The surface covered by this nanobody was a patch of tyrosine-rich strands and adjoining polar loops on a predicted enzyme related to lactoylglutathione lyase, from Pseudomonadota.

Target sequence: MSQHEKLNYVEFGSTDLSATKAFFKAVFGWTFTDYGDQYTAFENQGLDGGFYQSDKVNTVENGGALLVLYSDSLAMTYDKVVNNGGTIVQDTFEFPGGYRFHFTEPSGNEFAVWSKTNS

Starting nanobody: EVQVVESGGGLVQPGGSLRLSCAASGFPSSFRIFMMAWYRQAPGNQHERVAIIFLFGGIDYRDSVKGRFTISRDNAKNTGYLQMNSLKSEDTAVYYCATILVNEENPKDESEYWGQGTQVTVSS

Predicted structure:
């Protein structure tokens, strides 16, 4: 539900919309609504958002925002990422709240996953 | 009946400018233009996407037009624009506007519409 002046929507480029959708479906259970062949949308994943066909993708190195997903089991999510075409770009590290890794989905957009434990 | 009409094409010298317009009409007020894209086609070639603008403001350009073309939209008028500066002979083509309309009351109710095209000719 939209709340006044709160973050509400996020958008990313994707070089291969089909590969991006397949990854997020397989790893995180996302579902998508296509708007033609140039845009696909997801909802209810903490934010609503979309991917649009583009040769530009979002990474921390190029100054993009880092979206961080939470997982109850970091190791299980890590395995799903690598087994479904994701690439680990920062391997699991500890911080004062838990553990985190960064990955790129098949199109190259960078995300992170964190958990309270490394299990 | 939903209509998408392009205008603003013409003959221009290299280095010149043109502004294309894309007006969409004939749909109920529960619908919005979700995205608007400009494609172009030169004789013997396939359509190529030139620029696209989404309802939430995302914009993407073909590399060959970056810095020269600017896409925009006026949602109150259901109209999009392509400002084309520093035109080159390679930009000669028929330019088409494509739109996706979405029913805000039923977002899966979406349809794609294309205009008939407007000729842009950059004289050599």
């Amino acid at each position: 539900m939209s709340q006044h002046e709160k973050l509400n929507y996020v958008e990313f480029g994707s070089t291969d919309l089909s590969a991006t959708k397949a990854f997020f479906k397989a790893v995180f259970g996302w579902t998508f609504t296509d708007y033609g062949d140039q845009y696909t949308a997801f909802e209810n994943q903490g934010l609503d958002g979309g991917f649009y066909q583009s040769d530009k993708v979002n990474t921390v190195e190029n100054g993009g925002a880092l979206l961080v997903l939470y997982s109850d089991s970091l190791a299980m999510t890590y395995d799903k990422v690598v087994n479904n075409g994701g690439t680990i770009v920062q391997d699991t590290f500890e911080f004062p709240g838990g553990y985190r890794f960064h990955f790129t989905e098949p199109s190259g957009n960078e995300f992170a996953v964190w958990s309270k434990t490394n299990s | 009946e939903v209509q998408v009409v392009e205008s603003g094409g013409g003959l221009v010298q290299p280095g010149g400018s043109l502004r294309l317009s894309c007006a969409a009409s004939g749909f109920p007020s529960s619908f919005r233009i979700f995205m608007m894209a400009w494609y172009r086609q030169a004789p013997g070639n396939q359509h190529e996407r030139v620029a696209i603008i989404f309802l939430f403001g995302g914009i993407d350009y073909r590399d060959s037009v970056k810095g020269r073309f600017t896409i925009s939209r006026d949602n109150a008028k259901n109209t999009g624009y392509l400002q084309m500066n520093s035109l080159k002979s390679e930009d000669t083509a028929v330019y088409y506007c494509a739109t996706i309309l979405v029913n805000e009351e039923n977002p899966k109710d979406e349809s794609e519409y294309w205009g008939q095209g407007t000729q842009v000719t950059v004289s050599s």

Numbering runs sequentially along each chain, not by an antibody scheme. All structures, and all verdicts on whether binding rose, fell or held, were computed rather than measured. Each trial made substitutions in the binder and was compared with the reference, the best design so far.

Trial 1 was F56Y+V102Q+P107D. In CDR2, F56 lay against target Y9, while in CDR3, V102 rested on target Y35 and P107 grazed it. The variant underperformed in silico. It could not be placed reliably on the target, leaving no contacts to explain why.

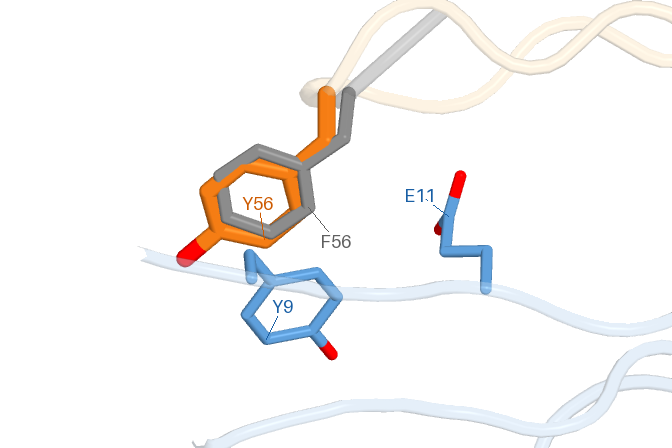
F56Y beside target Y9 and E11, with the old side chain gray, the new one orange and target residues blue. Each close-up shows one of several predicted models, with close polar atoms joined by dashes; a bond that most other predictions lack is treated as absent in the text.

Trial 2, F34Y+D60Y, changed a CDR1 ring lying on target Y35 and Y39, and a CDR2 aspartate hydrogen-bonded to target S54. The calculation disfavored it. No dependable pose emerged, and neither tyrosine could be blamed alone.

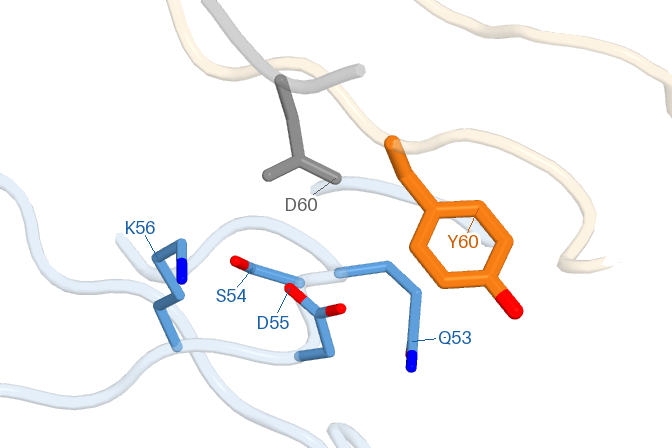
D60Y with target Q53, S54, D55 and K56.

Trial 3 combined G58A+E110Y. G58 in CDR2 had skimmed target E11, and E110 in CDR3 had leaned on target Y35. The pair was predicted to bind better and became the reference. A58 reached target Y52, Y110 covered target Y35 and G36, and binder D63 gained a salt bridge to target K56. Added nonpolar contact from both loops may explain the gain.

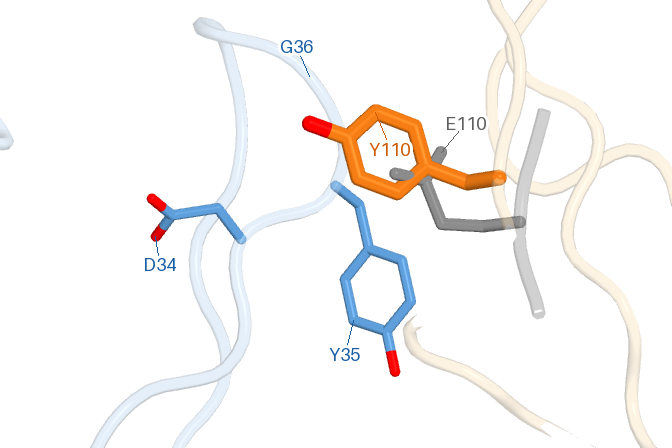
E110Y with target D34, Y35 and G36.

In trial 4, P28T+A58R+S111E, only A58 had a steady partner, target Y52; P28 in CDR1 and S111 in CDR3 had none. The variant was superior by the score, and all three substitutions were carried forward. R58 both packed against target Y52 and hydrogen-bonded to it, a plausible benefit of its long stem and polar tip. Binder M35 and L55 also settled onto target Y39.

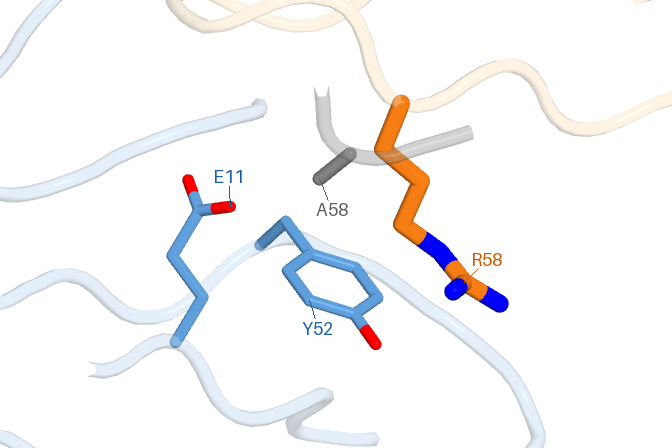
A58R with target E11 and Y52.

Trial 5 was M35Y+L55M+R58A. M35 in CDR1 and L55 in CDR2 both touched target Y35 and Y39, while R58 held target Y52. Predicted binding was about level, so the reference stayed. M55 made no steady contact and A58 lacked the hydrogen bond, but the new tyrosine bonded to the backbone of target Q38. Gains and losses may have cancelled.

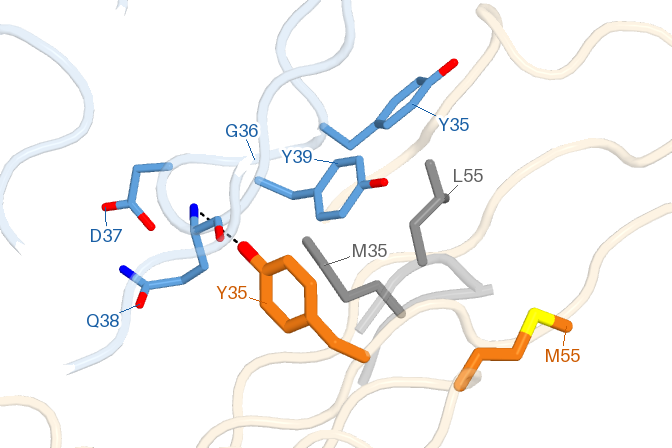
M35Y+L55M with target residues Y35 through Y39.

Trial 6, R58A+E111S, replaced the arginine on target Y52 and a glutamate without a steady partner. It was inferior by the score. A58 still touched Y52 but could not hydrogen-bond through its side chain, and binder M35 and L55 slipped off target Y39.

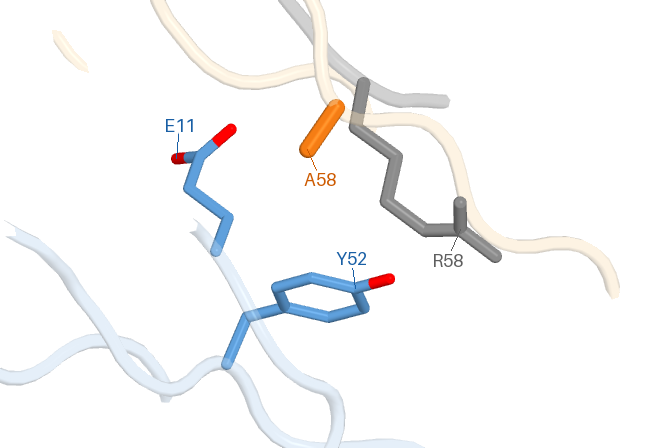
R58A with target E11 and Y52.

Trial 7, F54W+V102N+Y110T, involved F54 in CDR2, which sat among target Q38, Y39 and Y52. V102 had started out on target Y35, and Y110 lay on that ring while bonding to the backbone of target D34. The set was predicted to bind far worse. Without a trustworthy pose, crowding at position 54 and lost CDR3 packing remained guesses.

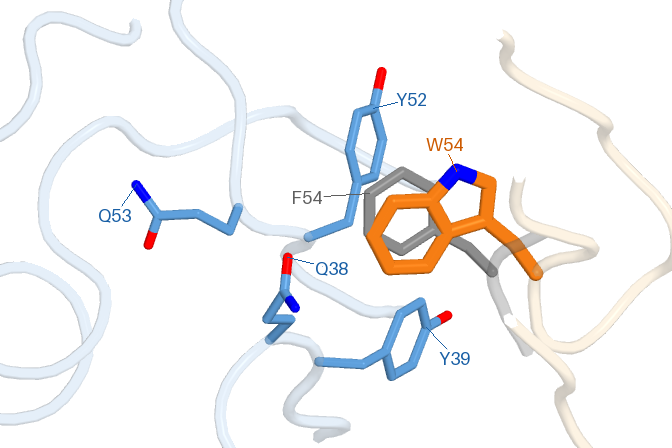
F54W with target Q38, Y39, Y52 and Q53.

Trial 8, T28P+R58A, changed a threonine with no lasting contact and, again, the arginine on target Y52. It underperformed in silico. As in trial 6, the bond to Y52 vanished and binder M35 and L55 left target Y39. Shortening residue 58 was the likely common cause, though it was never tested alone.

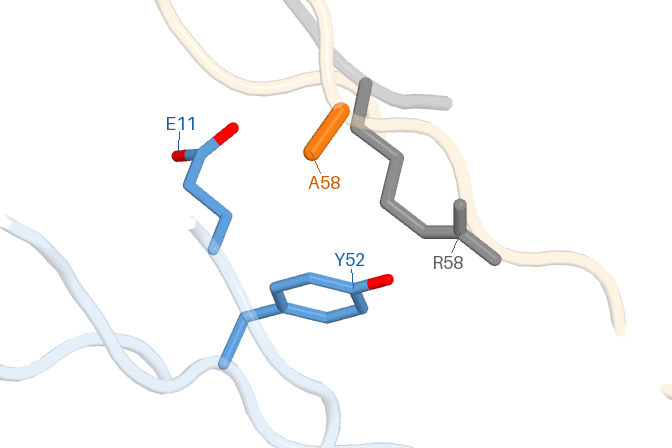
R58A beside target E11 and Y52.

Trial 9 was F54L+F56Y+E112R. F54 spanned target Q38, Y39 and Y52, F56 met target Y9 and Y39, and E112 in CDR3 brushed target G36. The calculation strongly disfavored it. L54 kept only target Y39, and Y56 merely grazed target Y9 and E11. A salt bridge from R112 to target D37 apparently could not repay the lost packing.

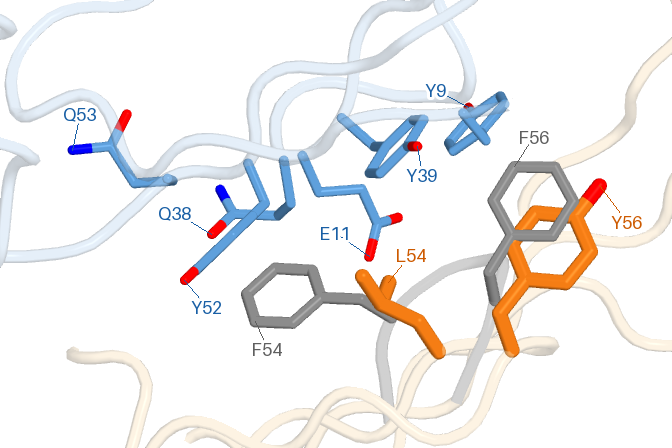
F54L+F56Y with target Y9, E11, Q38, Y39 and Y52.

Trial 10, F54L+K108N, altered the same central ring and a CDR3 lysine salt-bridged to target E43. It was far inferior by the score. N108 hydrogen-bonded to target T33 instead, and L54 again reached only target Y39. The repeat suggested that leucine, though hydrophobic, could not replace a broad aromatic face.

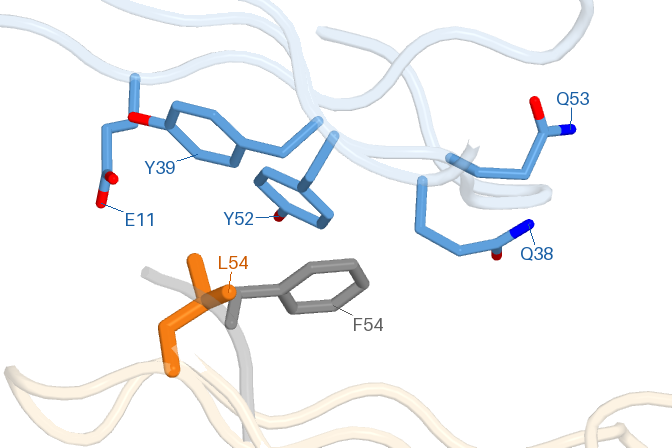
F54L with target E11, Q38, Y39, Y52 and Q53.

In trial 11, L55V+R58W, the leucine had rested on target Y35 and Y39, and the arginine on target Y52. The pair was expected to hurt binding. V55 had no steady partner, and W58 only skimmed target E11 and Y52, perhaps because its rigid rings fitted less readily than a flexible chain.

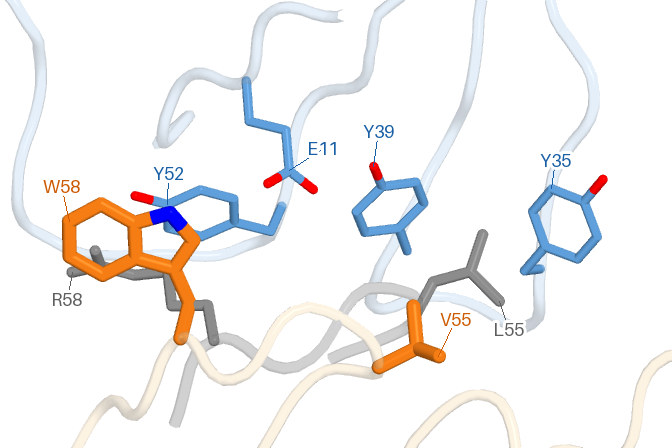
L55V+R58W with target E11, Y35, Y39 and Y52.

Trial 12, M35W+L55Q, replaced two residues that both lay against target Y35 and Y39. It outperformed the reference in silico and took its place. W35 hydrogen-bonded to the backbone of target Y35 and packed against target Q38, which also gained a bond from the binder's framework Y39. Q55 made no steady contact, so tryptophan, with its large face and ring NH, was the likelier contributor, though it was not isolated.

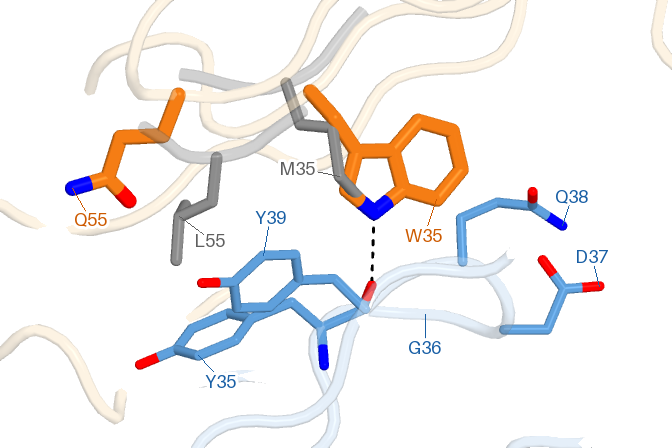
M35W+L55Q with target residues Y35 through Y39.

Trial 13 was F56I+Y110H. F56 now touched target Y9 and E11, and Y110 covered target D34 and Y35. The variant was predicted to bind worse. I56 lost target Y9, while H110 kept the backbone bond to target D34 but packed only on Y35. Both smaller side chains probably covered too little surface.

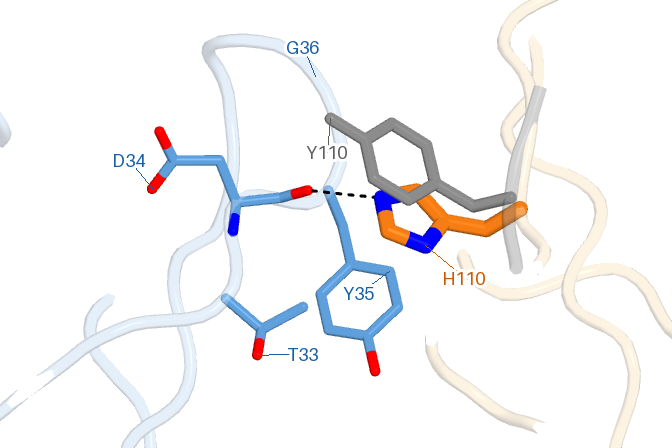
Y110H with target T33, D34, Y35 and G36.

Trial 14, W35L+I100L+Y110L, changed three neighbors of target Y35, which also reached target Q38, G36 and D34, respectively. It was disfavored by the calculation. L35 made only glancing contact, and the two CDR3 leucines held just target Y35. Leucine side chains cannot donate hydrogen bonds, so losing those to the target backbone plausibly contributed.

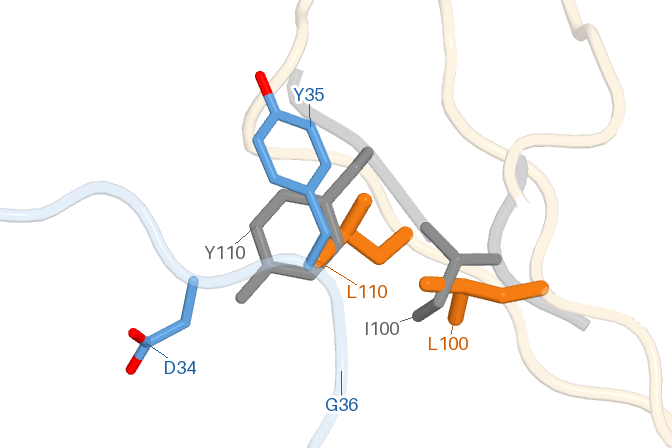
I100L+Y110L with target D34, Y35 and G36.

In trial 15, I52N+F54M, both CDR2 residues had pressed on target Q38, with F54 also meeting target Y39 and Y52. The variant underperformed by a wide margin in silico. Its placement was too uncertain to read contacts, although the result fitted a need for phenylalanine at position 54.

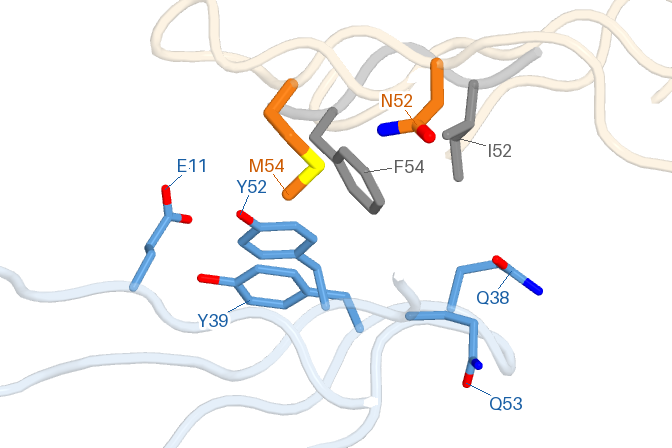
I52N+F54M with target E11, Q38, Y39, Y52 and Q53.

Trial 16, F34V+W35F, changed adjacent CDR1 rings: F34 on target Y35 and Y39, and W35 on target Q38 and the Y35 backbone. It was expected to hurt binding greatly. V34 lost steady contact, and F35 packed on both target tyrosines without a hydrogen bond. Binder I100 also lost its packing, suggesting that the disturbance spread to CDR3.

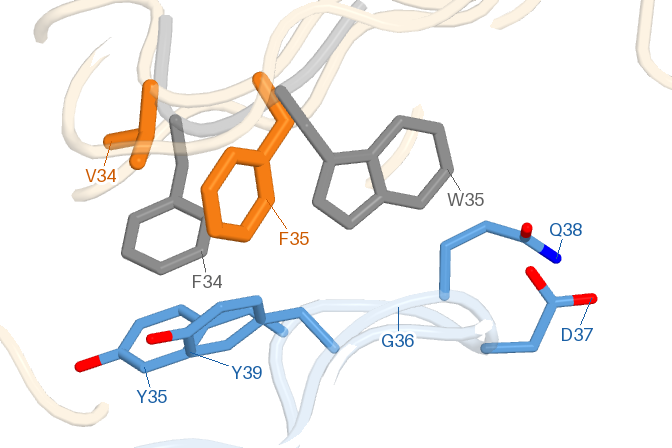
F34V+W35F with target residues Y35 through Y39.

Trial 17, F54S+D60I, replaced the ring amid target Q38, Y39 and Y52, and an aspartate that only brushed target Y52, Q53 and S54. It was predicted to bind much worse. I60 gained packing on target Y52, but the new serine had no steady partner and probably left the ring's space unfilled.

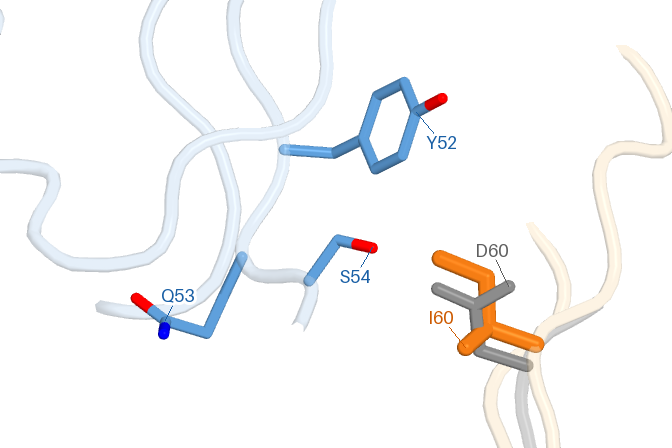
D60I with target Y52, Q53 and S54.

Trial 18 was R58L+P107T. R58 had bonded to target Y52, and the backbone of P107 to target Y35. The calculation found little difference, and the reference stayed. T107 preserved the backbone bond, and L58 packed on target E11 and Y52, hinting that reach and fit mattered more there than charge.

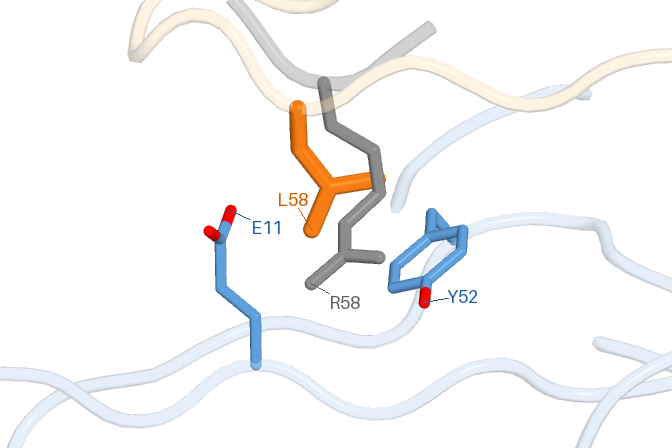
R58L with target E11 and Y52.

The best design overall came from trial 12 and carried P28T+M35W+L55Q+G58R+E110Y+S111E. It was predicted to bind far better than the start, with moderate confidence in the modelled interface.

Final nanobody: EVQVVESGGGLVQPGGSLRLSCAASGFTSSFRIFWMAWYRQAPGNQHERVAIIFQFGRIDYRDSVKGRFTISRDNAKNTGYLQMNSLKSEDTAVYYCATILVNEENPKDYEEYWGQGTQVTVSS

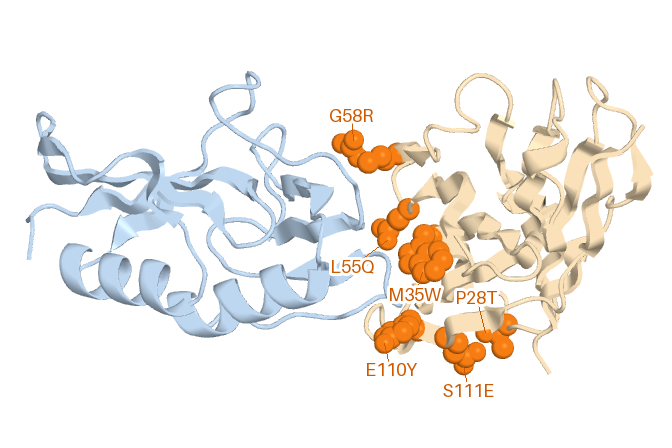
The final complex, with the target pale blue, the binder pale orange and side chains that differ from the start as orange spheres.

The predictions favored a binder that met this target's tyrosines with aromatic rings. The clearest case was binder F54, set among target Q38, Y39 and Y52: every variant replacing it fared far worse, although each carried other substitutions too. Binder F34 and F56 extended that packing, while W35 and Y110 combined broad faces with hydrogen bonds to the target backbone at Y35 and D34. Around them, binder Y39, R49 and I52 held target Q38, and binder I100 covered target Y35 and G36.

At binder position 58, the predictions favored a flexible side chain long enough to lie against target Y52, with arginine or leucine appearing suitable. Position 55 did not need a steady contact, and position 107 tolerated threonine with its backbone bond intact. The calculations argued against trading the interface rings for smaller side chains, putting tryptophan at 54 or 58, or relying on a peripheral salt bridge to replace lost aromatic packing.